Researcher: The target is the Tir chaperone protein CesT from Alienimonas, or possibly one domain of it: MDASQRAEMYVDSLEEEGYRAEIDDDGDVFFRHEGGTYIITVEEDEEFFRLIFANFWSLDDLPEKAQAVRVAHDVTRAVKAAKVFRVKDNMWCTVEAFHDPPENFKSVLLRSIRAIQAAVARFAEEMRKD

The starting design is a 65-residue minibinder: MKSAEEIVEYFEYIREQGFSDQIVLELAVENLRRNGFTDEEEIVDILNERLDFDVDVYEVVDLLE

Predicted complex (target, then binder):
């Protein structure tokens, strides 16, 4: 299955679940949900599935950045499937997995989206406990 | 709140990570809005002059919806 076919497969599966997804000029897939932008990257390794919620939390100063790294570690350790991490001044959350055959991502697509949402909610909860 | 310079530097880094121009544009508009840039013409100027996009105000308005 070539990259274009995989991108269409991702879009079709997202649309079956009620999301409006698009393929960008570089062949990656994105969709919006509740004010956030989610990305499925179309990799050379057809077995590799990566779902990203980018920039879900902005970081202002060094104390907040240090807090966010600690909380990201604790959340990633505590939740299923998702990892939370800092990219410069923003937080990202991802679910990454290998599927053989590649179509098997469909069995966990909704759970992967929900795993990201749970991790982000837990991150926000822990950031407030200061 | 991040300055325009800080946001521009961040999205230059994100672009280098291999994300498409359309994804970078979407994320940049969201990030500018979150950081208090609400004037669509100012957003257009930042995107075009500092991030090398070629968008007009109508495209930015559409992205904010």
């Amino acid at each position: 299955m070539d990259a274009s076919q995989r991108a269409e497969m991702y879009v079709d599966s997202l649309e079956e679940e009620g999301y409006r997804a698009e393929i960008d000029d570089d062949g990656d897939v994105f969709f919006r949900h509740e004010g956030g932008t989610y990305i499925i990257t179309v990799e050379e390794d057809e077995e590799f599935f990566r779902l990203i919620f980018a920039n879900f939390w902005s970081l202002d100063d060094l104390p907040e950045k240090a807090q966010a790294v600690r909380v990201a570690h604790d959340v990633t350790r505590a939740v299923k499937a998702a990892k939370v991490f800092r990219v410069k001044d923003n937080m990202w959350c991802t679910v990454e997995a290998f599927h053989d055959p590649p179509e098997n991502f469909k069995s966990v697509l909704l759970r992967s989206i929900r795993a990201i949402q749970a991790a982000v909610a837990r991150f926000a909860e822990e950031m407030r406990k200061d | 709140m991040k300055s325009a310079e800080e946001i521009v530097e961040y999205f230059e880094y994100i672009r280098e990570q291999g994300f498409s121009d359309q994804i970078v544009l979407e994320l940049a508009v969201e990030n500018l809005r979150r950081n208090g840039f609400t004037d669509e013409e100012e957003i257009v100027d930042i995107l075009n002059e500092r991030l090398d996009f070629d968008v007009d105000v109508y495209e930015v308005v559409d992205l904010l919806e």

How does it sit on the target?

Modeller: It has no reliable predicted placement. All structures and binding effects here are computed, not measured. I mark the target's residues as such; all others are the binder's.

Researcher: What do Met1→Ile, Tyr13→Lys and Leu27→Ile do?

Modeller: They are predicted to weaken binding, so the start remains the current lead. Neither design docks convincingly, leaving no contacts to explain the difference.

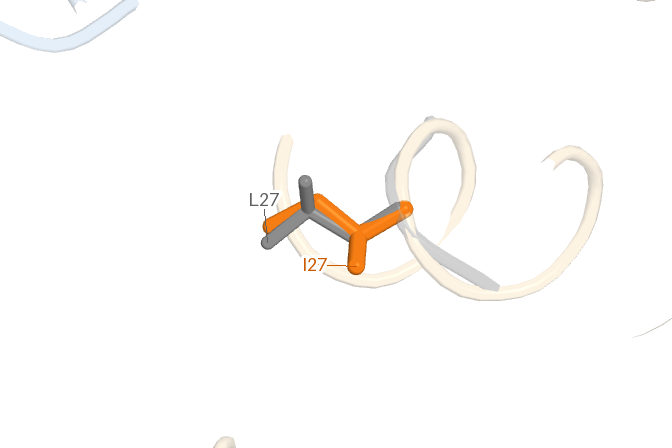
Leu27→Ile in superposed binders, with the old side chain gray and the new one orange; target residues, blue when drawn, are too distant here. Dashes in these pictures mark polar contacts in a single prediction; the discussion ignores those that don't recur across predictions.

Researcher: And Glu26→Phe, in helix 2?

Modeller: That is expected to enhance affinity, and it is kept. The binder now has a defined position, with Phe26 against target Phe30 and Arg32. A ring probably suits that aromatic neighbour better than a carboxylate does.

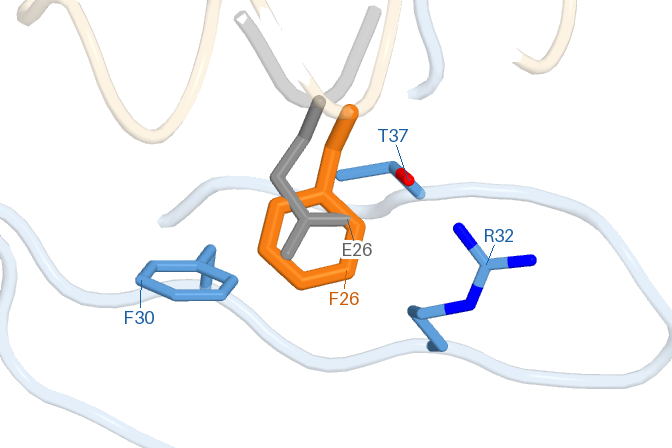
Glu26→Phe with target Phe30, Arg32 and Thr37.

Researcher: What about Met1→Gly with Phe26→His?

Modeller: Predicted binding is improved, and both carry forward. His26 keeps a ring against target Phe30 but stops packing against target Arg32, while residue 1 loses its backbone hydrogen bond to target Asp60. These losses don't explain the gain.

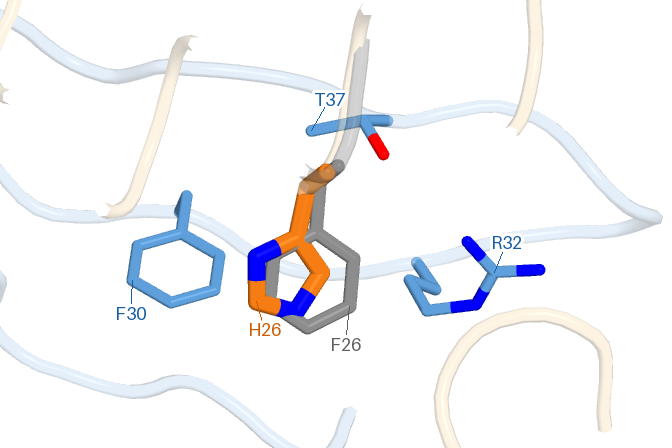
Phe26→His with target Phe30, Arg32 and Thr37.

Researcher: Glu65→Ser, at the C-terminus?

Modeller: It is predicted to be neutral and is not kept. Glu65 only grazes target Arg32; Ser65 hydrogen-bonds to it through the backbone, to no evident benefit.

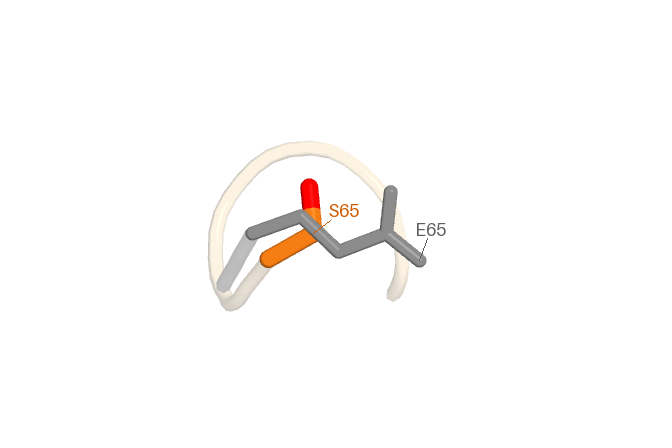
Glu65→Ser, with no target residue near enough to draw.

Researcher: How do Lys2→Glu, Leu27→Phe, Glu30→Asp and Glu65→Lys fare?

Modeller: Predicted binding is greatly reduced, and the variant has no dependable placement. In the current lead, Lys2 and Glu30 form salt bridges with target Asp89 and Arg32 respectively, and Leu27 rests against target Thr37 and Ala54. Charge reversal, shorter reach or added bulk could each be responsible.

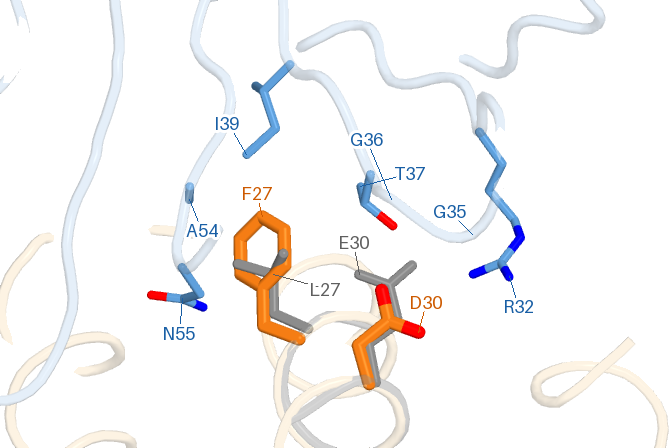
Glu30→Asp and Leu27→Phe, overlaid on the earlier pose, with target residues including Arg32, Thr37 and Ala54.

Researcher: Take Tyr10→Asn, Ile14→Met, Phe19→Trp and Glu30→Thr.

Modeller: Predicted binding is essentially unchanged, so none is kept. Residue 10 trades hydrogen bonds with target Asn55 and Trp92 for bonds with target Asp89. Met14 still meets target Trp92, and Trp19 additionally reaches target Thr41, but Thr30 gives up the salt bridge and the bonds to target Thr37. Gains and losses may cancel.

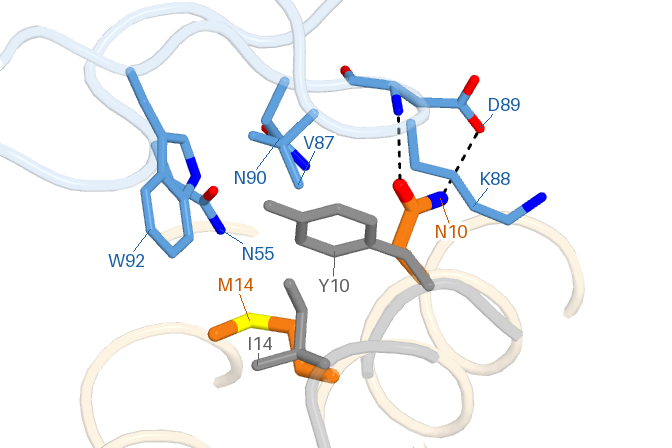
Tyr10→Asn and Ile14→Met with target residues including Asn55, Asp89 and Trp92.

Researcher: What about Phe19→Tyr, in a loop, with Asn31→Asp in helix 2?

Modeller: The pair is predicted to strengthen binding and joins the current lead. Tyr19 preserves the ring's packing against target Ile39 and Trp92. Asp31 keeps a hydrogen bond to target Asn90 and adds one to target Ser58, whose hydroxyl suits a carboxylate. Lys2's contacts also shift, so the cause is uncertain.

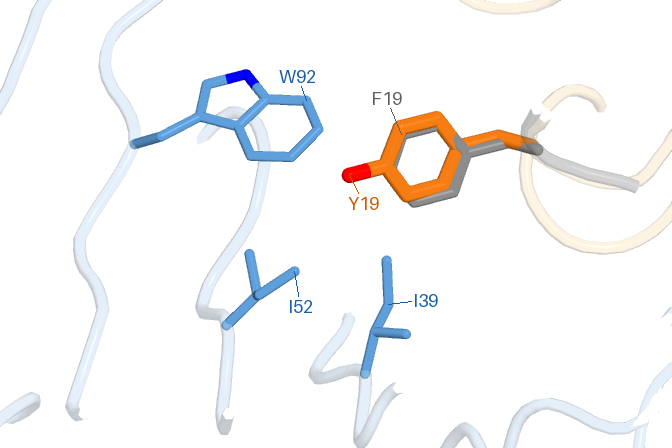
Phe19→Tyr with target Ile39, Ile52 and Trp92.

Researcher: Gln22→Arg, Leu27→Lys and Arg34→Asn, all in helix 2?

Modeller: They are expected to reduce affinity sharply, and no clear binding position remains. In the current lead, Gln22 and Arg34 hydrogen-bond to the target backbone at Asp25 and Asn55 respectively. Disturbing those bonds, or putting a charge where Leu27 packs, could explain it.

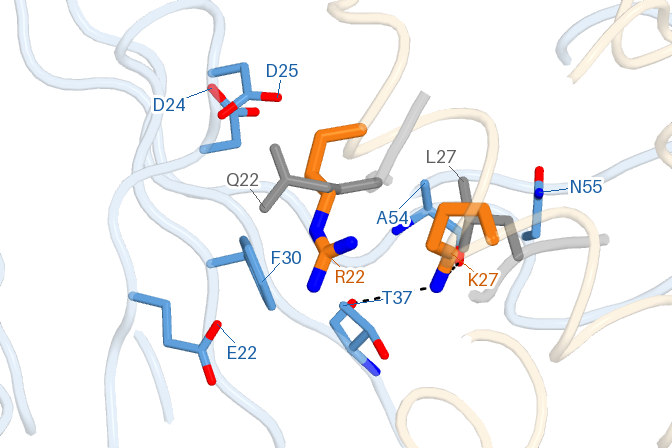
Leu27→Lys and Gln22→Arg with target residues including Asp25, Phe30, Thr37 and Ala54.

Researcher: And Tyr10→Asn with Ile23→Leu?

Modeller: This variant is predicted to be strongly deleterious, with no credible docking. Ile23 normally lies against target Phe30 and Ile39. Since Asn10 is tolerated in another combination, leucine's different branching is the likelier cause, though it isn't isolated.

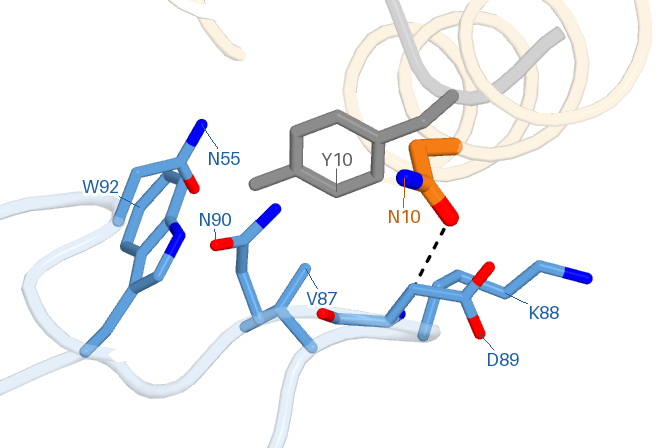
Tyr10→Asn with target residues including Asn55, Lys88 and Trp92.

Researcher: Val8→Ala, in helix 1?

Modeller: Expected affinity is about the same, and Val8 stays. Neither side chain touches the target consistently, and Ile14's lost contact with target Trp92 has no apparent cost.

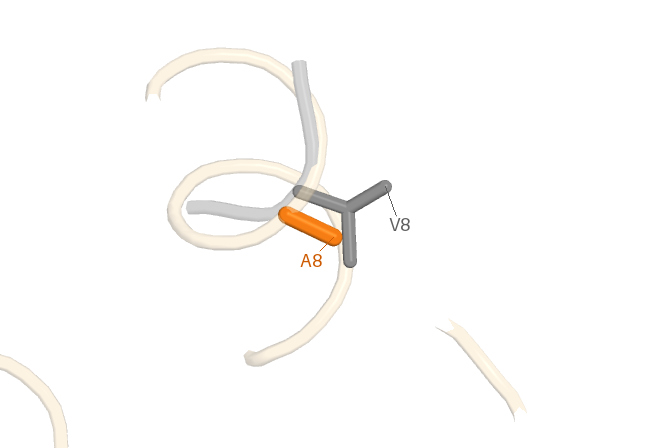
Val8→Ala, with no target residue near enough to draw.

Researcher: What happens with Tyr10→Asp, Phe11→Ile, Glu30→Gln and Arg50→Lys?

Modeller: Together they are predicted to be beneficial, and all carry forward. Gln30 forfeits the salt bridge to target Arg32 but bonds to the target backbone at Thr37 and Asn55, plausibly because an amide both donates and accepts hydrogen bonds. Asp10 gives up target Asn55 and Trp92 and bonds to the backbone of target Asp89, despite their like charges. Residues 11 and 50 make little or no contact. No single edit can take the credit.

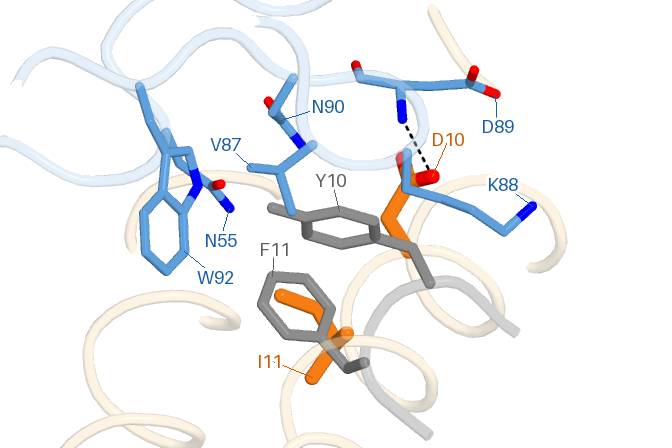
Tyr10→Asp and Phe11→Ile with target residues including Asn55, Lys88 and Asp89.

Researcher: Gln22→Leu on its own?

Modeller: It is predicted to weaken binding greatly. Leucine still lies against target Asp24 and Phe30, but its side chain cannot hydrogen-bond to the backbone of target Asp25. Gln30 also loses its bond to the backbone of target Thr37. Packing alone seems insufficient at this polar spot.

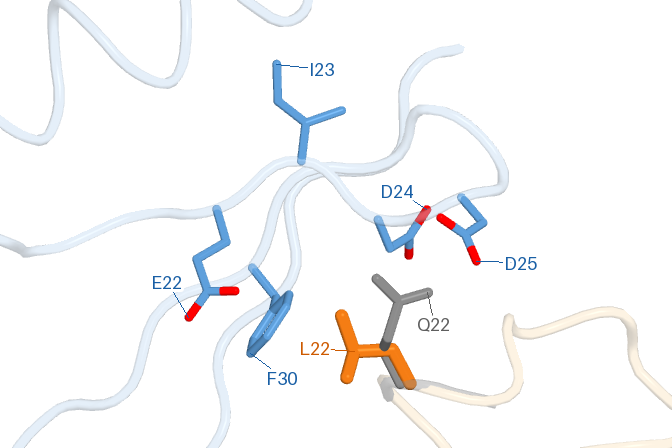
Gln22→Leu with target residues including Asp24, Asp25 and Phe30.

Researcher: How about Val24→Leu, Arg34→Met and Asp52→Gly?

Modeller: Predicted binding is improved, making this the current lead. Met34 loses arginine's bond to the backbone of target Asn55 and only brushes that loop, while residues 24 and 52 have no lasting target contact. Gln30 gains a bond to the backbone of target Ala54, so the benefit may be indirect.

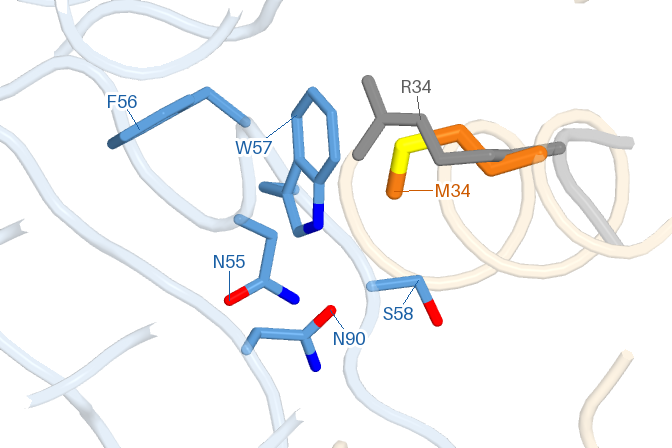
Arg34→Met with target Asn55, Phe56, Trp57, Ser58 and Asn90.

Researcher: Leu63→Ala, in helix 4?

Modeller: The edit is predicted to be neutral, and Leu63 stays. Either residue bonds to target Arg32 through its own backbone, so the side chain probably matters little.

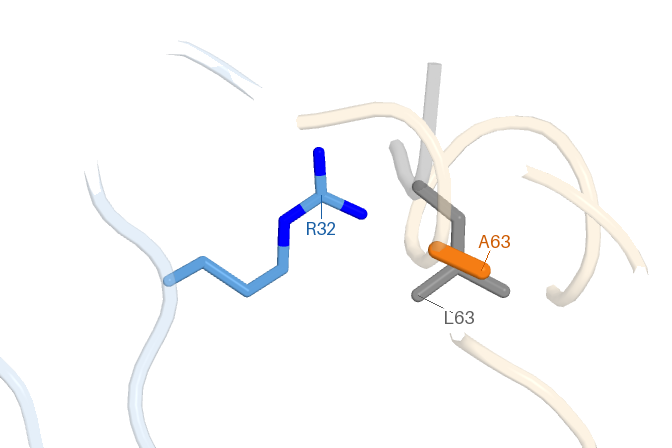
Leu63→Ala with target Arg32.

Researcher: And Tyr58→Asp together with Leu63→Ala?

Modeller: Predicted binding hardly moves, so neither is kept. Residue 58 has no stable target contact in either form. Ser20 picks up packing against target Asp26, while Asp62 loses its backbone bond to target Arg32.

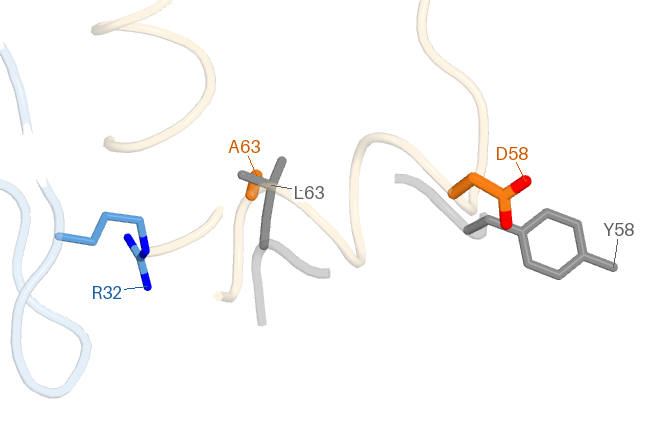
Leu63→Ala and Tyr58→Asp with target Arg32.

Researcher: What of Asp10→Asn, Leu27→Ser, Arg33→Ser and Asn35→Gln?

Modeller: A large drop in affinity is expected, and the binder's placement becomes uncertain. Asparagine cannot form Asp10's salt bridge with target Lys88, serine offers less packing surface than Leu27, and Asn35's bond to target Ser58 may be disturbed. Their effects can't be separated.

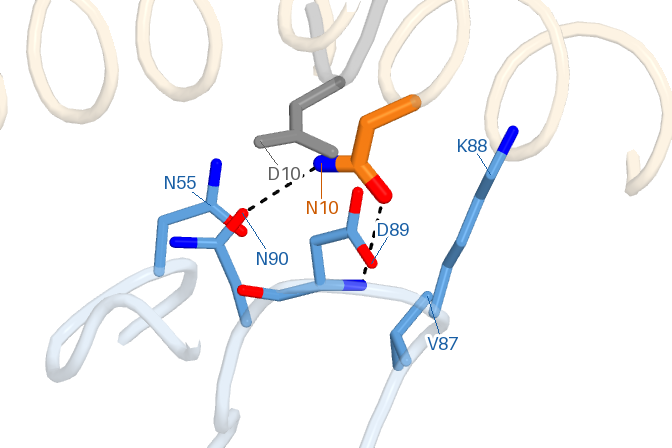
Asp10→Asn with target residues including Lys88 and Asp89.

Researcher: Leu63→Ala with Glu65→Ser?

Modeller: Predicted binding is about the same, and the current lead stands. Both new residues bond to target Arg32 through their backbones, as each does separately.

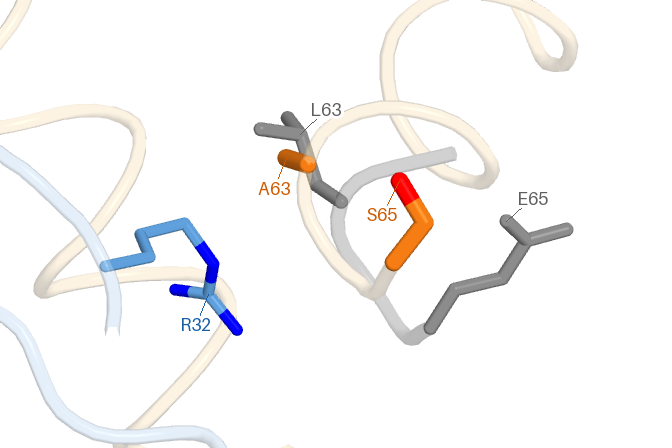
Leu63→Ala and Glu65→Ser with target Arg32.

Researcher: And Asp62→Glu with Leu63→Ala?

Modeller: They are predicted to be neutral and are not kept. Residue 62 loses its backbone bond to target Arg32 while Leu64 gains one, suggesting these contacts are interchangeable.

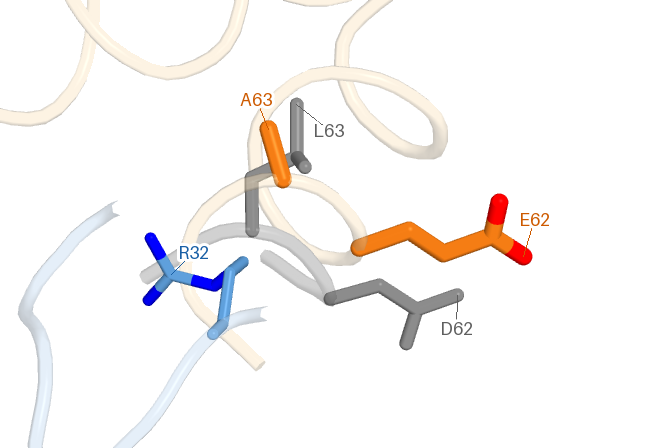
Leu63→Ala and Asp62→Glu with target Arg32.

Researcher: Which design is best overall?

Modeller: The current lead, which has a confidently modelled interface and far better predicted binding than the start: GKSAEEIVEDIEYIREQGYSDQILLHLAVQDLRMNGFTDEEEIVDILNEKLGFDVDVYEVVDLLE

It carries Met1→Gly, Tyr10→Asp, Phe11→Ile, Phe19→Tyr, Val24→Leu, Glu26→His, Glu30→Gln, Asn31→Asp, Arg34→Met, Arg50→Lys and Asp52→Gly.

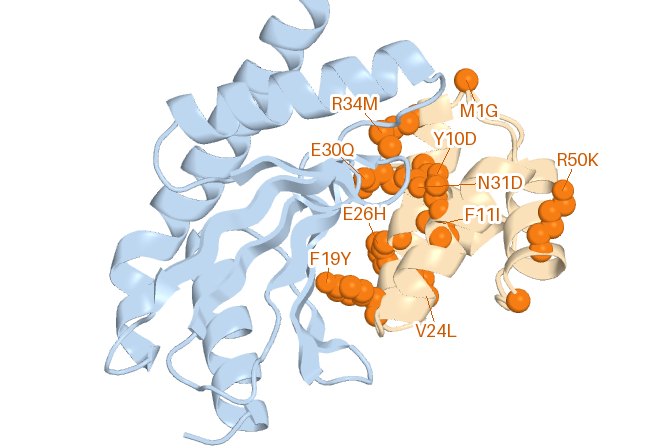
The final complex, with the target pale blue, the binder pale orange and side chains that differ from the start as orange spheres.

Researcher: So what does this target want from a binder?

Modeller: The predictions favor an interface carried by helix 2. The clearest evidence is for a ring at position 26 against target Phe30, and for glutamine at 22 bonding to the backbone of target Asp25. Combined edits suggest keeping aliphatic Ile23 against target Phe30 and Ile39, and Leu27 against target Thr37 and Ala54. They also support polar side chains further along: Gln30 bonds to the target backbone, and Asp31 to target Asn55 and Asn90.

Around that helix, the favored design sets an aromatic residue at 19 against target Ile39 and Trp92, and an aspartate at 10 beside target Lys88. The predictions argue against leucine at 22 and probably at 23. Every variant replacing Leu27 also has weaker predicted binding, though always alongside other edits. Side chains near the C-terminus seem to offer little, since that end meets target Arg32 through its backbone.